# Tuning a nanobody against a Mycoplasma stress response protein

The surface this nanobody covers is made of a helix, a neighbouring strand and nearby loops, where oily leucines mix with positively charged lysines. It belongs to an Asp23/Gls24 family envelope stress response protein from an unclassified Mycoplasma. Every structure and binding outcome here is computed, and none has been measured.

The target sequence is: MSWINVSYHSDQVYVVQESAILDSIKLCFANNKQIKLVNRPRISIDSKRNNCYIFLDVKVKLNSNKKVNVIIKELTKSIETSVKKLINITPKNIQISLLSLY

The starting nanobody is: QVQLQESGGGLVQPGGSLRLSCAASGDISNALLVGWYRQAPGHQRELVAVKLRNGSTYYTESVKGRFTISRDNARKMVYLQMNSLKPEDTAVYYCNAIGGLGTGSYDDDDDYWGQGTQVTVSS

Co-folded model of the target and the binder:
Amino acid sequence: MSWINVSYHSDQVYVVQESAILDSIKLCFANNKQIKLVNRPRISIDSKRNNCYIFLDVKVKLNSNKKVNVIIKELTKSIETSVKKLINITPKNIQISLLSLY
Amino acid sequence: QVQLQESGGGLVQPGGSLRLSCAASGDISNALLVGWYRQAPGHQRELVAVKLRNGSTYYTESVKGRFTISRDNARKMVYLQMNSLKPEDTAVYYCNAIGGLGTGSYDDDDDYWGQGTQVTVSS
């Protein structure tokens, strides 16, 4: 099971498990009616174990007056905020693949 | 910075066919989607067809089975083949592309539209 070391004060570290990051991401989707996960999120922890890359496969609701790029951008920002609260650093990248519309 | 230019519109009789073309001035191969919208006089612009980067297609119900969207990334072209045309298909047709950062990262500024091409279906 992968983990991230989070710096706390200049000489202390605590650990955030990958599962905690995954749960935070899933919660962002649970609160959104316009975009859904298609597959389990994938996380790649960097070699220094202090940051990550996040890969998401999504489908987006085709309707309404909100454009697809806006829906994706707002979700991405929500995920950035939620993950930053856990690991005290903005994720290196959040890559979203749009697989379908529903 | 990407410009879209539609062509292929015109006057056609009911039951006829037209093929619309949309030329992009830049690389749109990584766009989230490309699509066609239409606007009849006195109506709001409505979705006609969308094609995702992975090849999946979606159509509004009134054109399903009659219209086909396709793309040629090498030539930077998007097409709409319109068959079995009806008077209610009369509208200005607009080409649209969304996205364009190339890796799945997205920005609100990447929403591109053409100037439109008129399609008229009339006896």
């Amino acid at each position: 099971m992968s983990w991230i070391n989070v710096s706390y004060h200049s000489d202390q570290v605590y650990v955030v498990q990958e599962s905690a990051i995954l749960d935070s991401i899933k919660l962002c989707f649970a609160n959104n009616k316009q975009i859904k996960l298609v597959n389990r999120p994938r996380i790649s922890i960097d070699s220094k174990r202090n940051n990550c890359y996040i890969f998401l496969d999504v489908k987006v609701k085709l309707n309404s007056n909100k454009k697809v790029n806006v829906i994706i951008k707002e979700l991405t920002k929500s995920i950035e905020t939620s993950v930053k609260k856990l690991i005290n650093i903005t994720p290196k990248n959040i890559q979203i693949s749009l697989l379908s519309l529903y | 910075q990407v410009q879209l230019q539609e062509s292929g519109g015109g006057l056609v009789q009911p039951g006829g066919s037209l093929r619309l073309s949309c030329a992009a001035s830049g690389d749109i191969s990584n766009a989230l989607l490309v699509g066609w919208y239409r606007q009849a006089p006195g109506h709001q612009r409505e979705l006609v067809a969308v094609k995702l980067r992975n090849g999946s297609t979606y159509y509004t119900e009134s054109v399903k089975g009659r219209f086909t969207i396709s793309r040629d990334n090498a030539r930077k072209m998007v097409y709409l083949q319109m068959n079995s045309l009806k008077p209610e298909d009369t509208a200005v047709y607009y080409c649209n592309a969304i996205g364009g950062l190339g890796t799945g990262s997205y920005d609100d500024d990447d929403d591109y539209w053409g100037q439109g091409t008129q399609v008229t279906v009339s006896s």

Numbering runs sequentially along each chain, without an antibody scheme. Substitutions are always in the binder, whose binding loops are CDR1, CDR2 and CDR3. Each variant is built on and compared with the current lead, the best design so far.

What does Y106→N do? This CDR3 tyrosine only grazes target K73. Swapping it for the smaller asparagine is predicted to be harmless but no gain, so the starting design stays. The variant cannot be placed reliably on the target, leaving its contacts unknown.

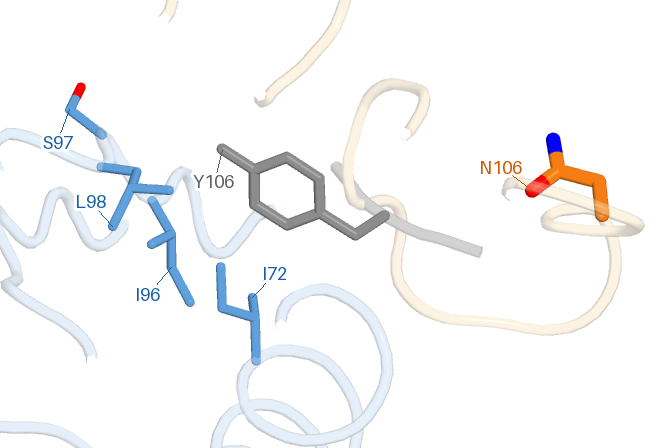
Y106→N overlaid on the earlier pose, with the old side chain gray, the new one orange and target I72, I96, S97 and L98 blue. In every panel, a dashed line is a polar contact in that particular model; a bond that most other predictions lack is treated as absent in the text.

How does R53→W/S56→M/Y106→I fare? In CDR2, R53 has no steady partner and S56 brushes target L99, while Y106 in CDR3 grazes target K73. Computed binding goes down, and the set is dropped. All three replacements are hydrophobic, but with no dependable pose and none tested alone, the cause stays open.

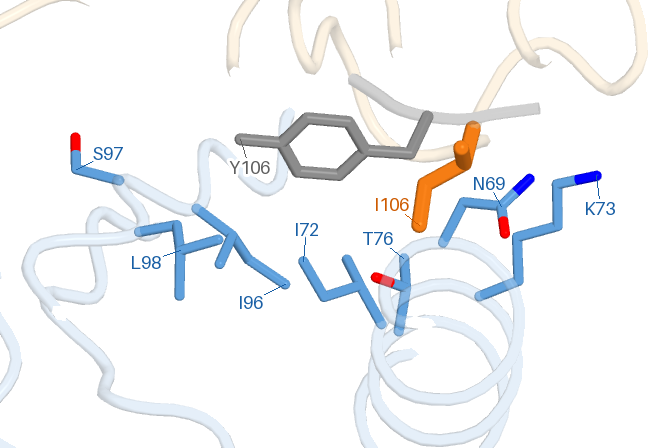
Y106→I with target residues including N69, I72, K73 and I96.

What about T103→Q? This CDR3 threonine lightly touches Q95 on the target strand. Computed binding holds level, and the current lead stands. The longer glutamine does rest against target Q95, but a contact between flexible polar side chains may be worth little.

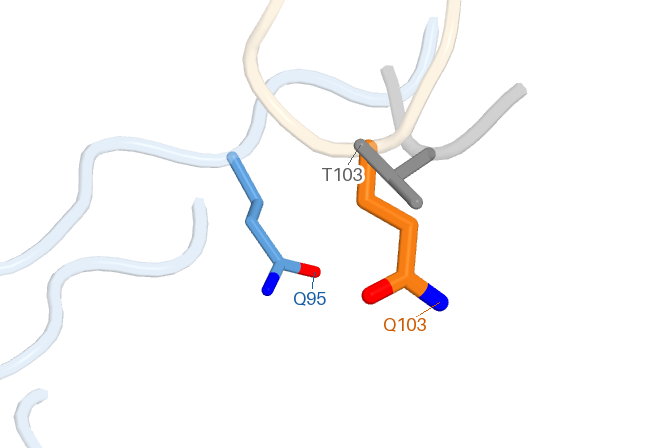
T103→Q beside target Q95.

And T103→R, at the same spot beside target Q95? It too is predicted to be harmless, and is not kept. Arginine leans on target N93 instead, suggesting that simply reaching the strand's polar side chains is not enough.

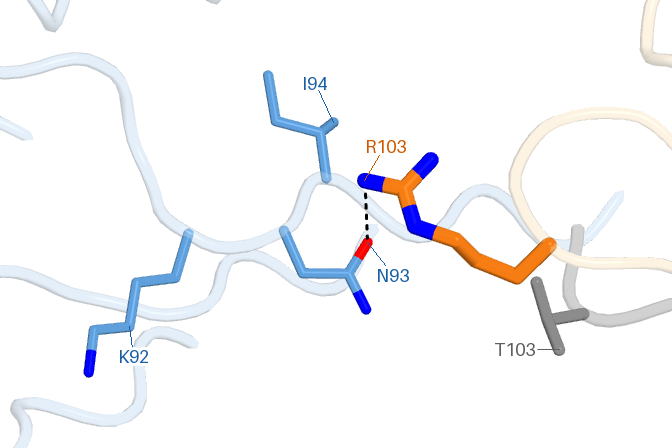
T103→R with target K92, N93 and I94.

Does S105→I/D110→H matter? Neither CDR3 residue has a lasting contact with the target. Expected affinity is about the same, so the pair is left behind. The replacements find no partners either, which probably explains the indifference.

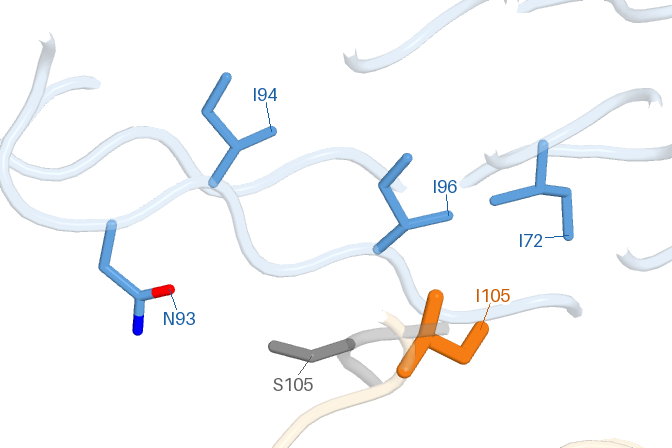
S105→I with target I72, N93, I94 and I96.

What comes of Y58→H/G104→E/D108→H? Y58 in CDR2 lies against target S100 and L101 and hydrogen-bonds to the latter's backbone. In CDR3, G104 is unengaged and D108 forms a salt bridge with target K73. The trio is predicted to be harmless, though it does not displace the current lead. Binder H58 still meets target L101, binder E104 has no partner, and binder H108 skims target N69 and K73. The lost hydrogen bond and salt bridge seem dispensable, unless the substitutions offset one another.

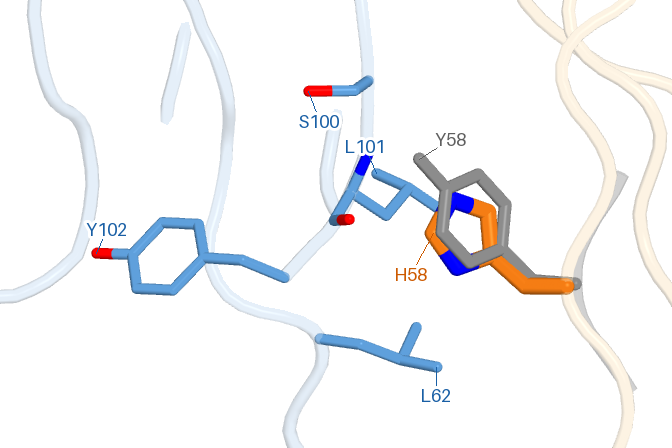
Y58→H with target L62, S100, L101 and Y102.

How does V50→K play out? This CDR2 valine sits against target L101. The substitution is predicted to diminish binding and is discarded. No trustworthy pose emerges, but a charged lysine is plausibly a poor neighbour for a leucine, which cannot replace the water that the charge would give up.

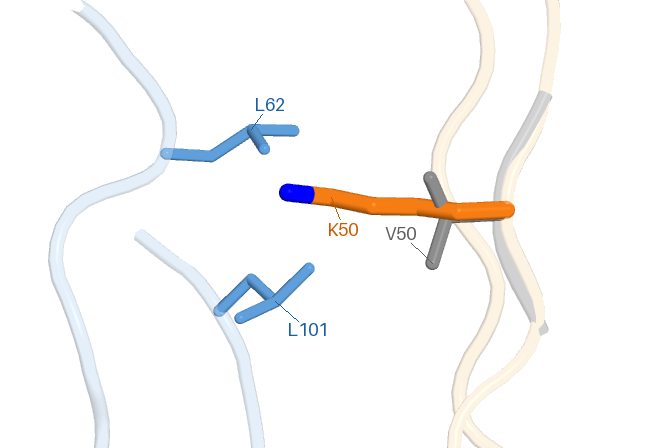
V50→K overlaid on the earlier pose, with target L62 and L101.

What happens with L32→I/Y58→D? L32 in CDR1 contacts target N69 and L98, and binder Y58 holds target S100 and L101. The pair is expected to reduce affinity, so the current lead remains. The pose is uncertain. A small charged aspartate may cover target L101 less well than a tyrosine or histidine ring, but the altered branching at binder position 32 could also be responsible.

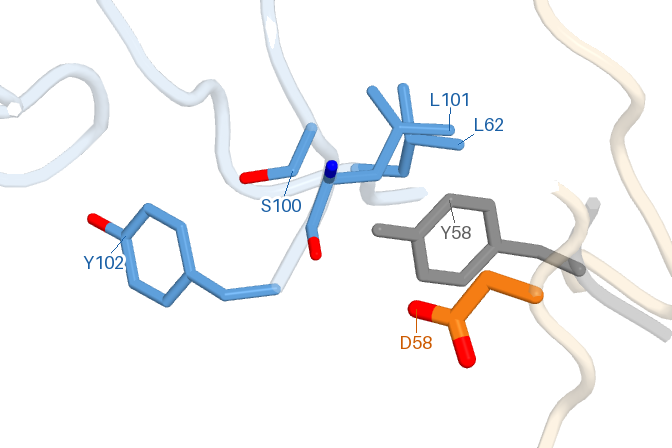
Y58→D with target L62, S100, L101 and Y102.

What does G104→Y bring? This CDR3 glycine makes no steady contact. Tyrosine is predicted to boost binding, and the variant becomes the current lead. The ring settles against target K73. Elsewhere, binder D110 gains a salt bridge to that lysine, while binder D111 gains a hydrogen bond to target N69 and stops packing against target K67. An aromatic ring suits the hydrocarbon stem of a lysine, which may be why it offers more than the glutamate tried here earlier in combination.

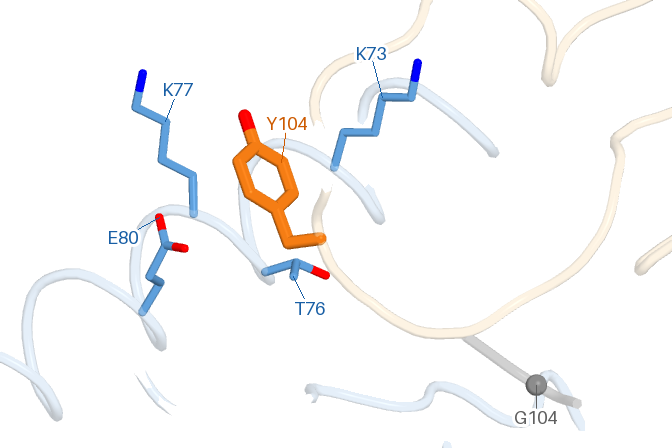
G104→Y, the old binder overlaid on the new pose, with target K73, T76, K77 and E80.

Where does S56→N/G102→L/T103→I take the design? All three contacts are faint: binder S56 with target L99, binder G102 with target Q95 and I96, and binder T103 now with target N93 and I94. Computed binding goes up, and all three substitutions are carried forward. The asparagine hydrogen-bonds to the backbone of target L99, the leucine rests on target Q95, and the isoleucine brushes target K73. Binder D108 adds a backbone hydrogen bond with that lysine, and binder D110 takes over from D111 in bonding to target N69. Firming up loose contacts probably helps, though no single substitution can claim the gain.

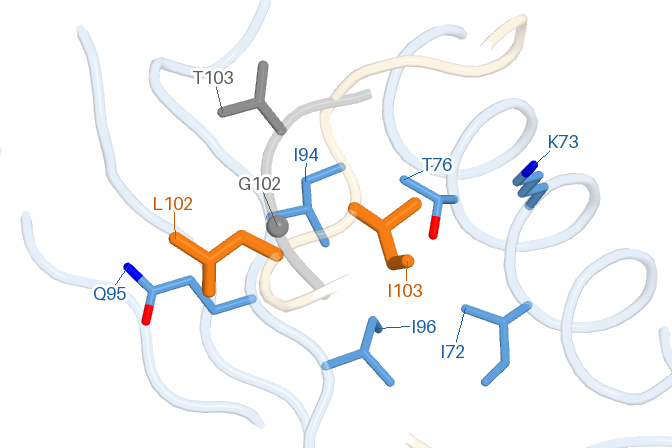
T103→I and G102→L, the old binder overlaid on the new pose, with target residues including I72, K73, Q95 and I96.

What is the effect of G55→N/Y106→R? G55 in CDR2 has no partner, but binder Y106 by now lies along T76, K77 and E80 of the target helix. The pair is predicted to be helpful and joins the current lead. Neither new residue contacts the target steadily, and binder D110 loses its hydrogen bond to target N69. The contacts do not explain this result.

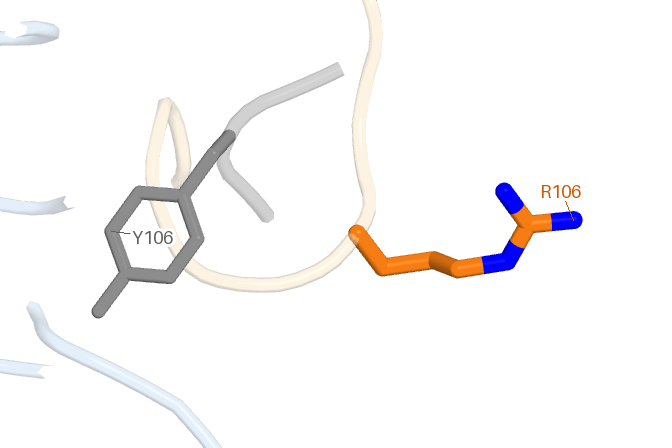
Y106→R, the old binder overlaid on the new pose, with no target residue close enough to draw.

How about L52→Y/L102→S/I103→R? L52 in CDR2 nestles among target L98, S100 and L101. In CDR3, L102 now contacts target N93 and Q95, and I103 contacts target I72. Computed binding goes down sharply, and the set is rejected. There is no reliable pose to inspect, but making three hydrophobic contact residues more polar, while changing their sizes, probably disrupts the packing.

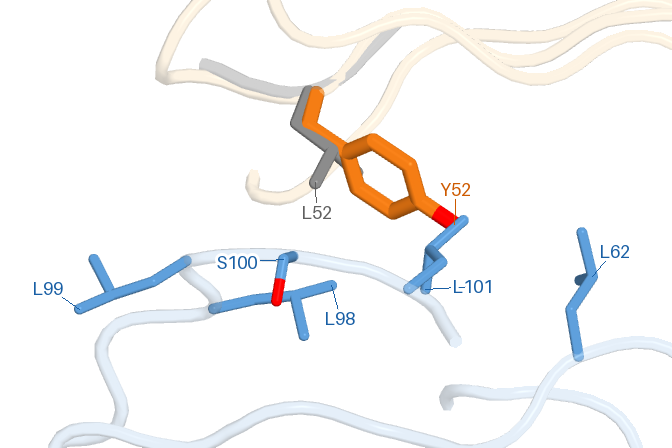
L52→Y overlaid on the earlier pose, with target L62 and L98 through L101.

What follows from L52→F/I98→K? Binder L52 occupies that same patch around target L98 and L101, and I98 in CDR3 presses on target N69. This pair is expected to reduce affinity greatly and is not kept. Again the pose is unresolved. The ring may be too bulky, or the new lysine unwelcome near target K67 and K73. Both variants with an aromatic at binder position 52 fare badly, but neither isolates it.

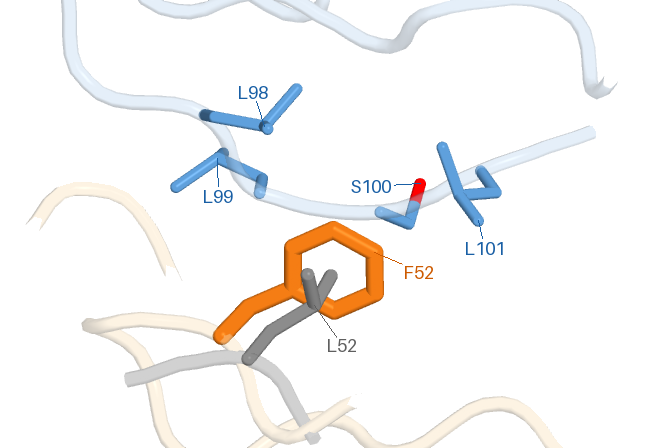
L52→F with target L98, L99, S100 and L101.

Does D107→F change anything? This CDR3 aspartate has no stable target contact. The substitution is predicted to be harmful, and the current lead stays. Phenylalanine finds no partner either. Binder L32 gains contact with target L98, but binder Y58 and L102 lose theirs with target L62 and N93, respectively. The cost may therefore be indirect.

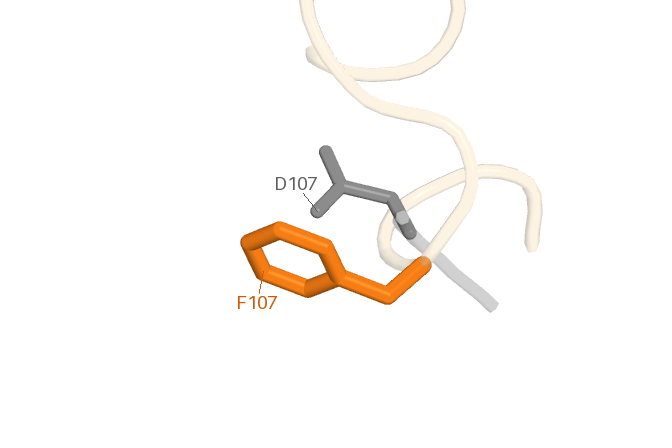
D107→F, with no target residue close enough to draw.

What does N96→E/L101→M do in CDR3? Binder N96 grazes target K67, and binder L101 skims target I94, Q95 and I96. The pair is predicted to diminish binding severely and is dropped. Glutamate forms no salt bridge with the lysine, nor any steady contact, and methionine only brushes target Q95. Binder L52 and I98 actually gain contacts, with target L99 and V68, so the size of the loss is unexplained.

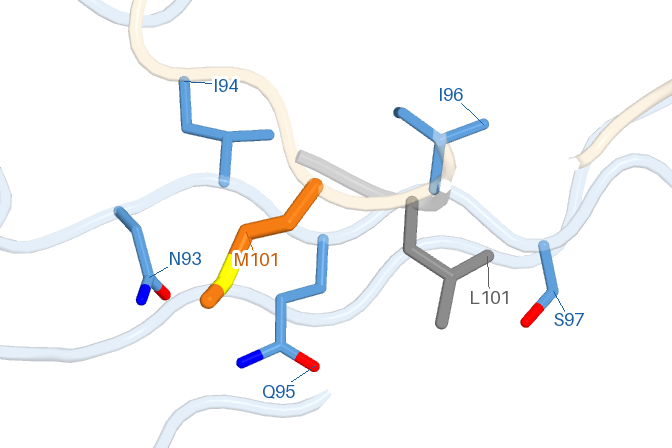
Binder L101→M with target N93 through S97.

How does N54→S/D107→F compare? N54 in CDR2 hydrogen-bonds to the backbone of target L99, while binder D107 is unengaged. Together the substitutions are expected to enhance affinity, and both enter the current lead. The pose shifts, leaving the serine just touching target L99 and giving the phenylalanine a backbone hydrogen bond with target K73. Binder V50 reaches target L62, while binder N56 meets target S100 and moves its hydrogen bond from the backbone of target L99 to that of L101. Binder L102 and D111 lose contact with target N93 and N69. Since D107→F alone is predicted to be harmful in the same design, N54→S makes the difference here, perhaps by freeing CDR2 to resettle.

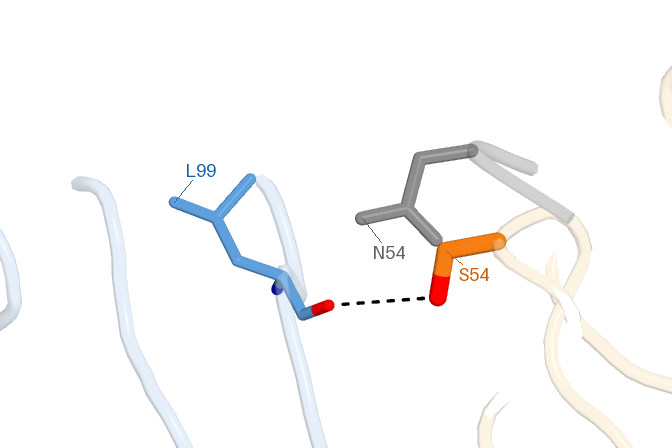
N54→S beside target L99.

What about L101→P? In the current lead, this CDR3 leucine has no steady target contact. Proline is predicted to be helpful and is kept. It has no partner either, though binder L32 gains contact with target L98 and binder V50 loses contact with target L101. Proline restricts the backbone, so it may hold the loop in a useful shape.

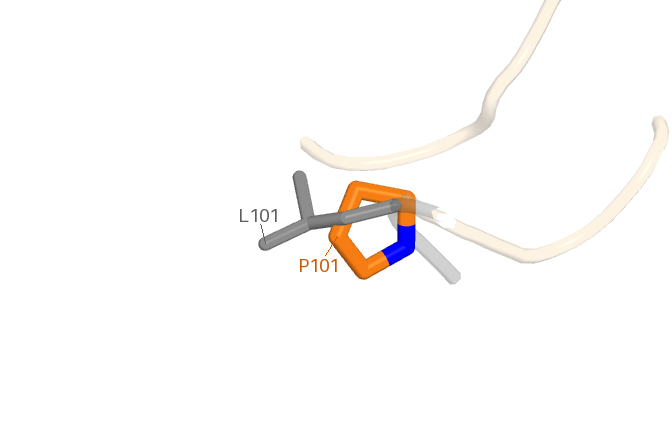
Binder L101→P, with no target residue close enough to draw.

That variant is the best overall, carrying N54→S/G55→N/S56→N/L101→P/G102→L/T103→I/G104→Y/Y106→R/D107→F. Its predicted binding is far better than the starting design's, and its interface is modelled with confidence.

The final sequence is: QVQLQESGGGLVQPGGSLRLSCAASGDISNALLVGWYRQAPGHQRELVAVKLRSNNTYYTESVKGRFTISRDNARKMVYLQMNSLKPEDTAVYYCNAIGGPLIYSRFDDDDYWGQGTQVTVSS

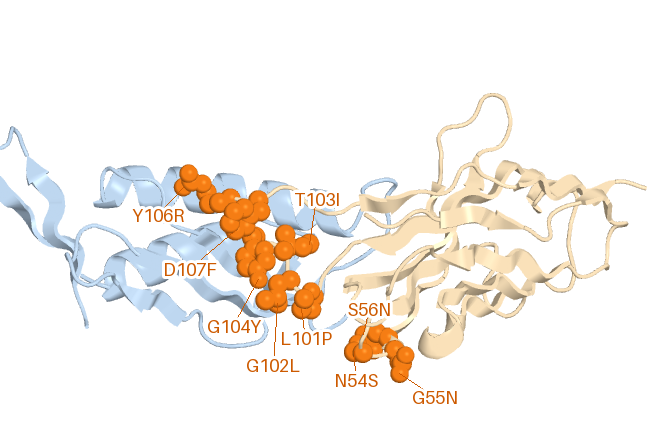
The final complex, with the target pale blue, the binder pale orange and side chains that differ from the start as orange spheres.

For this target, the predictions favor hydrophobic cover for its leucines and valine. Binder L32 meets target L98, binder L33 meets target V68, binder L47, V50 and Y58 gather around target L62, and binder L52 spans target L98, S100 and L101. Beside that patch, they favor a small serine at binder position 54, tested only with F107, and an asparagine at 56 that can bond to the target backbone.

Along the helix and strand, the favored CDR3 has proline at 101, aliphatic side chains at 102 and 103, and an aromatic at 104. In the final model, binder I103 packs against the helix and pairs backbones with target I96. The small, polar S105 of the binder pairs likewise with target I94 and hydrogen-bonds to target E80 and N93. Acidic side chains answer the lysines, with binder D109 bridging to target K73 and binder D111 to target K67.

The predictions argue against lysine at binder position 50 and against F107 while N54 remains. More tentatively, because these come only in combinations, they discourage aromatics at binder position 52, charges at 58, 96 and 98, and polar replacements for the binder's L102 and I103.